Recognition of a TrkA RCK domain by a nanobody

The target was the RCK C-terminal domain of the Trk system potassium uptake protein TrkA homolog from Archaeoglobus fulgidus.

Target sequence: MRIETLAEIEGTAVVEVVVRNTRLVGKALKDLPLPKDAIIGAIVRGNECLIPRGDTTIEYEDRLLVFAKWDEIEKIEEIFR

Starting nanobody, numbered sequentially along the chain: QVQLQESGGGLVQAGGSLRLSCAASGRTDRLYFMGWFRQAPGKEREFVATIDLDDGSTYYTDSVKGRFTISRDNAKNTVYLQMNSLKPDDTAVYYCAAGRYKSSIYYKPQIYKYWGQGTQVTVSS

In silico complex, binder last:
Amino acid sequence: MRIETLAEIEGTAVVEVVVRNTRLVGKALKDLPLPKDAIIGAIVRGNECLIPRGDTTIEYEDRLLVFAKWDEIEKIEEIFR
Amino acid sequence: QVQLQESGGGLVQAGGSLRLSCAASGRTDRLYFMGWFRQAPGKEREFVATIDLDDGSTYYTDSVKGRFTISRDNAKNTVYLQMNSLKPDDTAVYYCAAGRYKSSIYYKPQIYKYWGQGTQVTVSS
């Protein structure tokens, strides 16, 4: 299981997703098929925390901090599966 | 596509014991947590206990620590709540719940996708 729910704020989940899908490695955040209301707010890479932009690329084993509604978590899991 | 069925509720005097069971059926291989919530009349549903089905770790709300024990059978399809030293304040409908993902917020009902219909536990003084 590559996803963990960390927190909830007023119906919005904060989830951690680990990038293990090699097809996604090197894609920019803007090019990921995320649900419309989902946002990647941070990337933990090694022991650094990056505040990403749309052109930021993801790398293998990046830990993505994703803000999403509860009903979107299954879609997010499938994207990164 | 998981169904949860509770059993074992009933009436018991304070100081007594009950054992609740929850049998899961359907696509149970995708479950990460199984646990128990309860709802007393006029109150919000509250977390009681949960077990991480991957590593067996157990978690409890403070008011039941030392009195309640959550466990599971070898097939990982049934969880139990052993409730000892019952108090009138434990009176509630107890709900089995199951979630699909690892979670540090295991006490939140929102992480649990599947719910049973509930079983009444009544503790008389």

All structures and binding outcomes described here were estimated by computation, and none was measured.

The nanobody mutant S103P/S104D/I105V was predicted to bind far worse than the starting design, which remained the reference. In that design, CDR3 residues S103 and S104 hydrogen-bonded to the target strand at T5 and L6, while I105 packed against the target's T5, L6, A7 and W70. The mutant could not be placed reliably. Proline removes a backbone NH, aspartate adds negative charge near an acidic strand, and valine offers less packing surface, so any of the edits could have contributed.

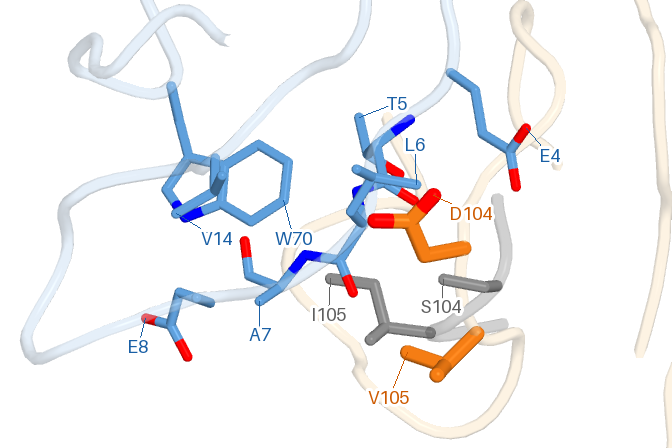
I105V and S104D, overlaid on the reference pose near target E4 to E8 and W70, with old side chains in gray, new ones in orange and target residues in blue. Throughout, dashed lines are the polar contacts of just the one model drawn; the description keeps to bonds found in a majority of the models.

Y101R also gave a far lower predicted affinity. The nanobody's tyrosine had rested against target I3 and the helix residues I73 and E77, hydrogen-bonding to the glutamate. With arginine, no dependable binding mode emerged. Although a positive charge might seem suited to E77, the result suggested that covering the isoleucines with a flat, nonpolar ring mattered more.

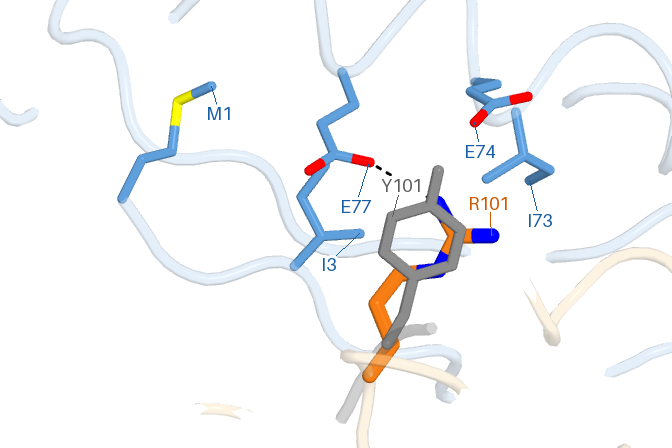
Y101R beside target I3, I73, E74 and E77.

The mutant Y101R/S103N/I111Q was predicted to bind far worse, and its position on the target was uncertain. Besides removing the ring, it replaced the serine bonded to target T5 and put a polar amide where I111 had packed on target W70. Since Y101R alone had caused a large loss, little could be learned about the other edits.

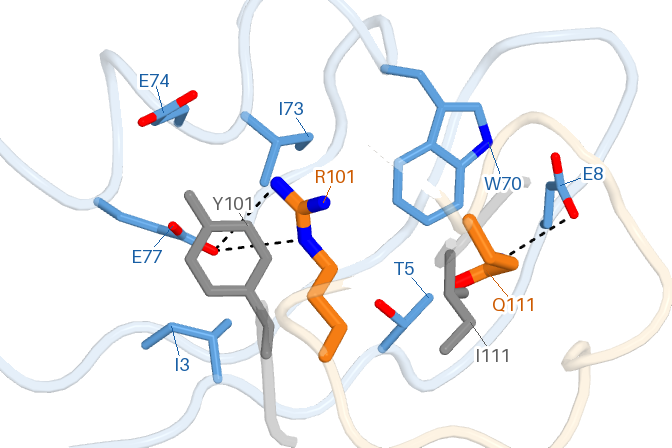
Y101R and I111Q with target I3, T5, W70, I73 and E77.

Predicted affinity was lower for R30L/Y101N. In the reference, R30 of CDR1 lay near target R81, and leucine would remove that like-charge pairing. Asparagine at 101, however, is too small and polar to cover target I3 and I73 as tyrosine had. Loss of the ring was the likelier cause, although the edits were not separated and the modelled pose was unreliable.

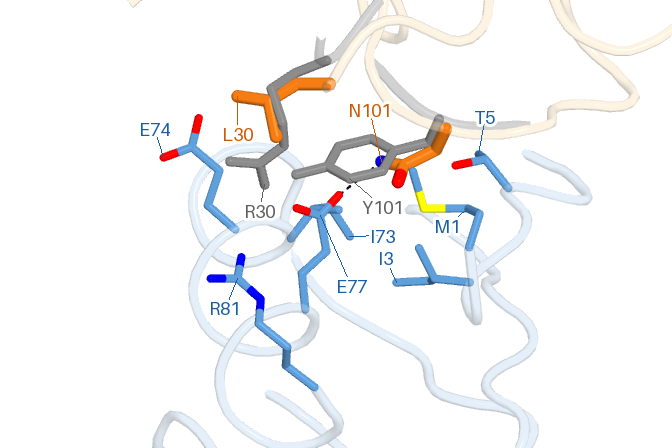
Y101N and R30L with target I3, I73, E77 and R81.

Q110K/I111V was predicted to bind better and became the reference. Both original residues had packed on target W70. K110 kept that contact and also lay against target E8, whereas the smaller V111 only grazed T5 and W70, and the nanobody's I105 lost its contact with T5. A lysine reaching toward an acidic residue offered a plausible explanation, but the gain belonged to the pair.

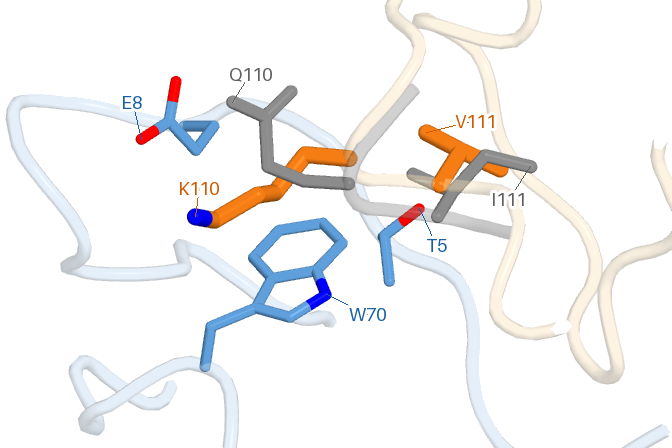
Q110K and I111V near target T5, E8 and W70.

With I105P, predicted affinity fell far below that of the new reference. The isoleucine had packed on target L6, A7 and W70, linking the strand to the start of the helix. No trustworthy pose was found for the mutant. Proline probably could not fill the same space, and it may also have distorted the loop.

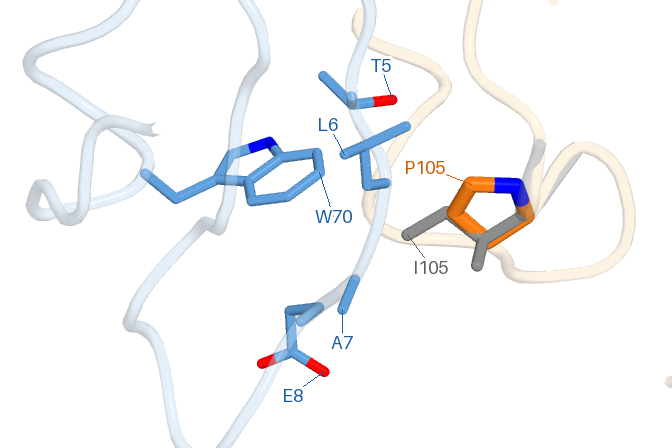
I105P overlaid on the reference pose at target L6, A7 and W70.

I105S was likewise predicted to bind far worse, with no well-defined complex. Serine places none of proline's restrictions on the backbone, so the simplest explanation for both results was the loss of hydrophobic bulk against target L6, A7 and W70.

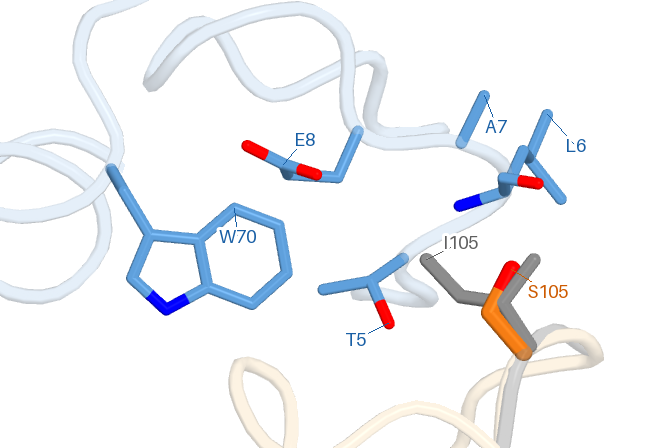
I105S overlaid on the reference pose at target L6, A7 and W70.

The edit Y101F raised predicted affinity and was carried forward. Phenylalanine retained the packing on target I3, I73 and E77 and extended it to E74. The hydrogen bond to E77 disappeared with the hydroxyl, and the nanobody's R100 lost its salt bridge to the same glutamate. That the mutant improved despite these losses suggested that the fit of the ring was what counted here.

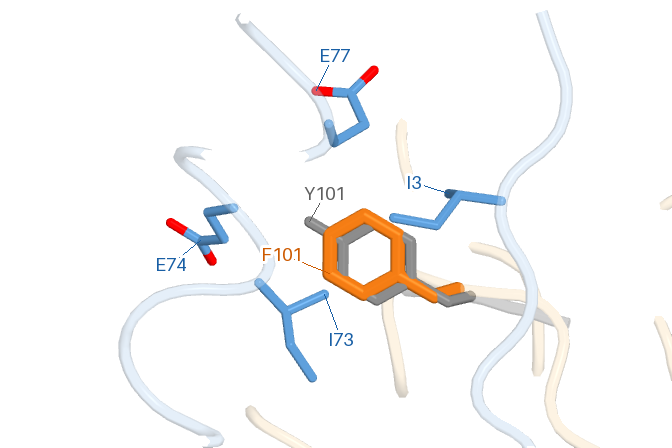
Y101F against target I3, I73, E74 and E77.

S103Q was predicted to bind far worse than the reference, which now carried Y101F/Q110K/I111V. The nanobody's serine had hydrogen-bonded to both the backbone and the side chain of target T5. Glutamine can form hydrogen bonds too, but the mutant had no credible placement. Its longer side chain probably did not fit where the two chains ran close together.

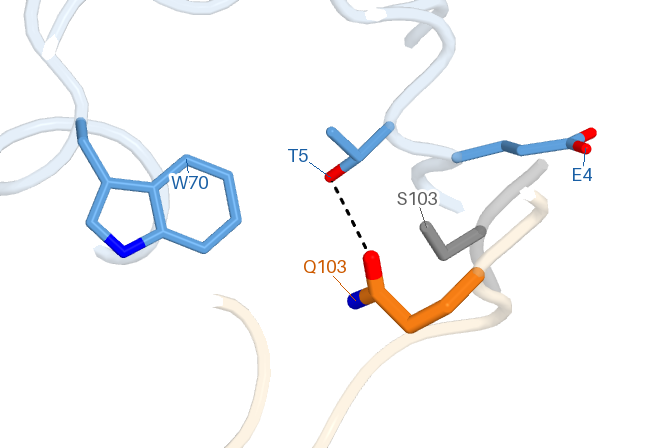
S103Q near target E4, T5 and W70.

A far lower predicted affinity followed F101R/S104H/I105Q, and the complex was too uncertain to interpret. The edits removed the ring on target I3 and I73, the serine that by now hydrogen-bonded to target E4, and the isoleucine on L6, A7, E8 and W70. Polar replacements at 101 and 105 had each been damaging alone, so the effect of histidine at 104 remained unknown.

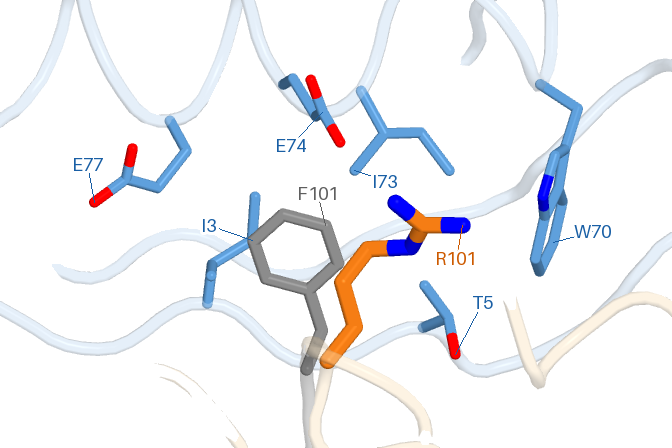
F101R overlaid on the reference pose near target I3, I73, E74 and E77.

The mutant S103N/K108R was predicted to bind far worse and yielded no reliable pose. In the reference, S103 bonded to target T5 and K108 formed a salt bridge with target E8. Because arginine preserves the charge at 108, suspicion fell mainly on the larger residue at 103, although neither edit was tried alone.

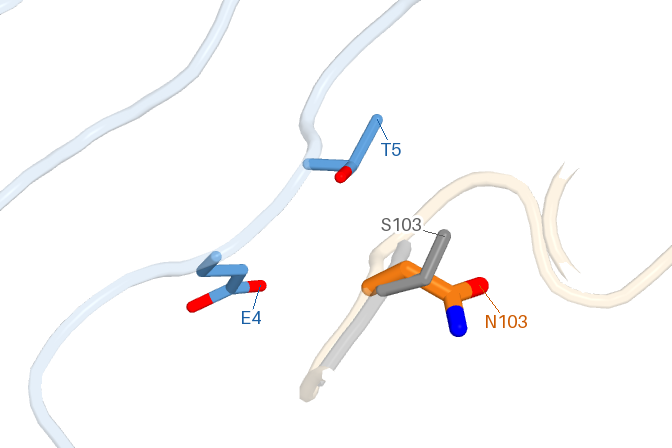
S103N beside target E4 and T5.

For S103R, predicted affinity was again far lower. Arginine might have been attracted to target E4, but the model settled on no convincing arrangement to replace the serine's bonds to T5. Together with S103Q, this pointed to a site with room only for a short side chain.

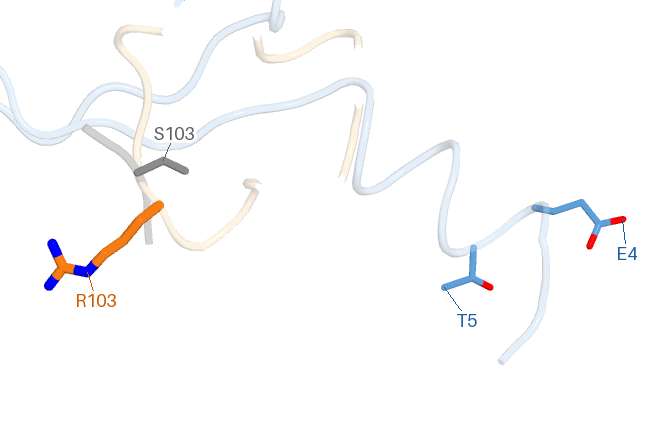
S103R beside target E4 and T5.

K108N/K113R left predicted affinity about the same, and the reference was kept. N108 made a hydrogen bond to target E8 in place of the lysine's salt bridge, while R113 preserved the salt bridge to target E74. Both glutamates still had polar partners, which may explain why the exchange was tolerated.

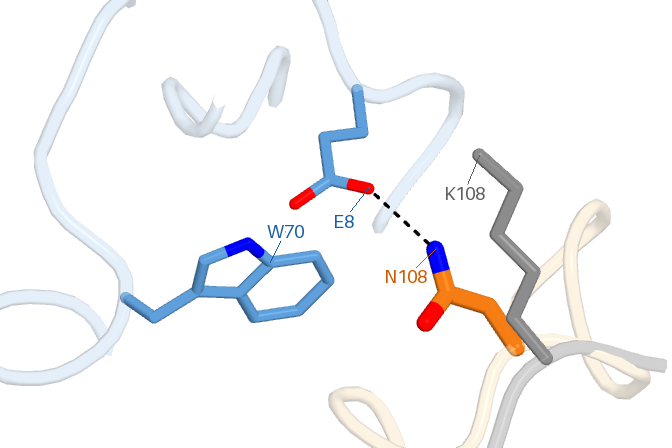
K108N near target E8 and W70.

D55S/K102R/S104R was predicted to bind about as well as the reference and was not adopted. Position 55, in CDR2, had no persistent target contact before or after. Both arginines kept the backbone pairing with target T5. R102 still packed on target E4 and added a hydrogen bond to T5, but came near the like charge of target R2. R104 exchanged the serine's bond to E4 for packing on target L6, and the nanobody's K110 lost contact with E8. Gains and losses may have cancelled.

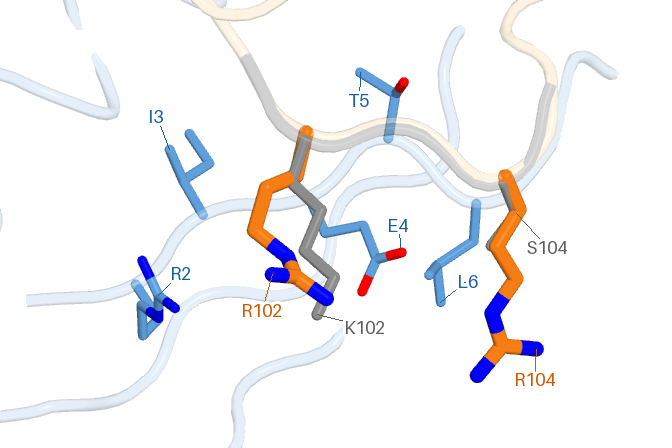
K102R and S104R along target R2 to L6.

The single edit I105R brought a far lower predicted affinity. The isoleucine's packing on target L6, A7, E8 and W70 gave way to an unresolved pose. Arginine supplied ample size and a charge complementary to E8, yet it fared poorly, as proline and serine had. The site appeared to need bulk that was also nonpolar.

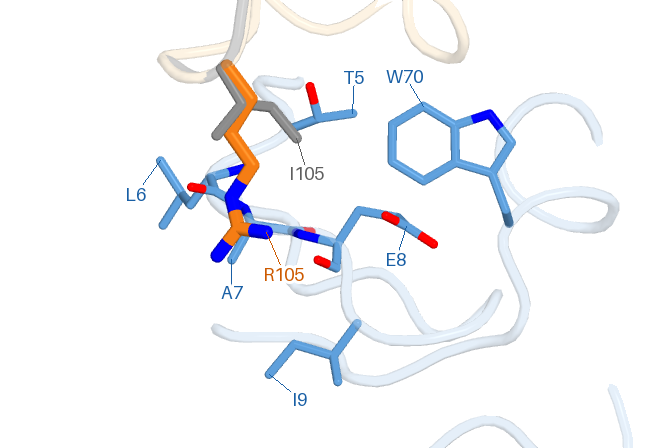
I105R overlaid on the reference pose at target L6, A7, E8 and W70.

F33L/S104R/K110H was predicted to bind better and replaced the reference. Neither residue at CDR1 position 33 touched the target consistently. R104 kept the backbone pairing with target T5, packed on L6 and formed a salt bridge with E4, where serine had made a hydrogen bond. H110 packed on target W70 and hydrogen-bonded to both W70 and E8, against which lysine had only packed. Elsewhere in the nanobody, R100 regained its salt bridge to E77 and K108 added packing on E8. No single edit could be credited, particularly as S104R had also appeared in a mutant with no predicted gain.

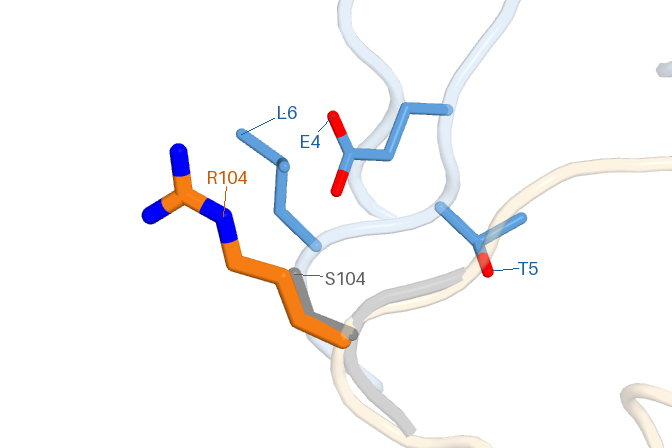
S104R beside target E4, T5 and L6.

Predicted affinity dropped with H110Q/V111I, which restored the starting residues at both positions. Each still packed on target W70, but glutamine lacked the histidine's hydrogen bonds to E8 and W70. Their loss was the most evident explanation, though a cost from the larger isoleucine could not be excluded.

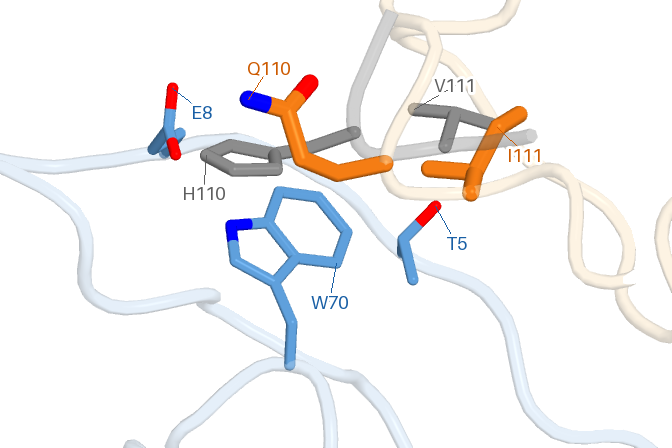
H110Q and V111I near target T5, E8 and W70.

K102R made no appreciable difference to predicted affinity, so lysine was retained. Either residue packed on target E4 and paired with the backbone of T5. A main-chain bond and packing by an aliphatic stem are available to both, which probably made them interchangeable.

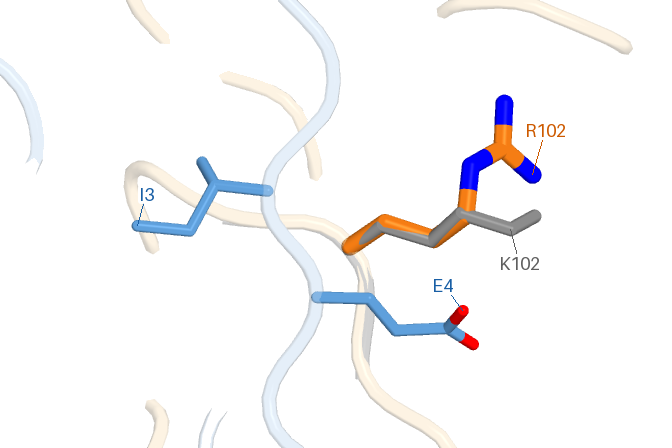
K102R beside target I3 and E4.

The mutant K102S/K113Y was predicted to bind worse. S102 kept the backbone bond to target T5 and the packing on E4, and even added a hydrogen bond to E4. Y113, however, made only glancing contact with target E74, where lysine had packed and formed a salt bridge, and the nanobody's F101 also lost contact with E74. The contacts implicated position 113, although its edit was not isolated.

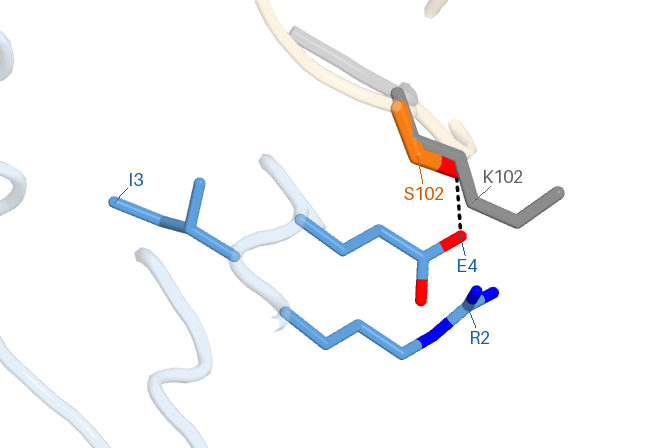
K102S near target R2, I3 and E4.

The best design overall carried F33L/Y101F/S104R/Q110H/I111V. It was predicted to bind far better than the starting nanobody, with moderate confidence in the modelled interface.

Final sequence: QVQLQESGGGLVQAGGSLRLSCAASGRTDRLYLMGWFRQAPGKEREFVATIDLDDGSTYYTDSVKGRFTISRDNAKNTVYLQMNSLKPDDTAVYYCAAGRFKSRIYYKPHVYKYWGQGTQVTVSS

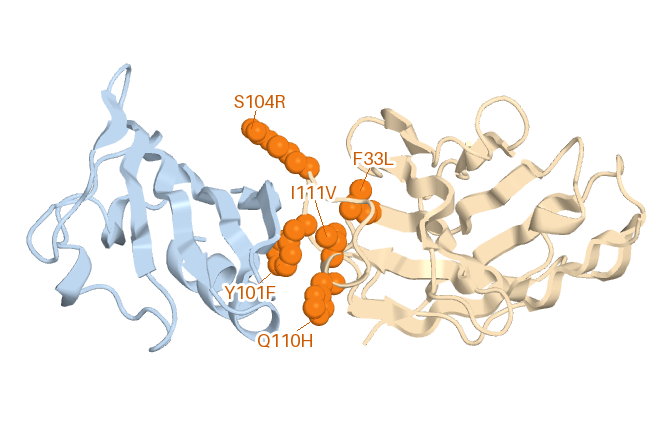
The whole final complex, with the target in pale blue, the nanobody in pale orange and side chains that differ from the start as orange spheres.

The predictions favored a CDR3 that paired with the target strand through the backbones of nanobody residues 102 and 104, with a small serine between them hydrogen-bonded to target T5. They also favored two nonpolar anchors: an aromatic ring at 101, preferably phenylalanine, on target I3 and I73, and isoleucine at 105 against target L6, A7 and W70. The preferred combination around W70 was histidine at 110, which also reached target E8, with valine at 111.

Around this core, the predictions favored basic or polar partners for the target's glutamates: R104 for E4, K108 for E8, K113 for E74, and R100 for E74 and E77. Arginine was tolerated at 102, as was the pairing of asparagine at 108 with arginine at 113. The changes to avoid were a larger side chain at 103, a polar or charged replacement for the ring at 101, a small or charged residue or proline at 105, and probably loss of the positive charge at 113. Despite the target's acidic surface, added positive charge did not make up for lost fit at 101, 103 or 105 in any prediction.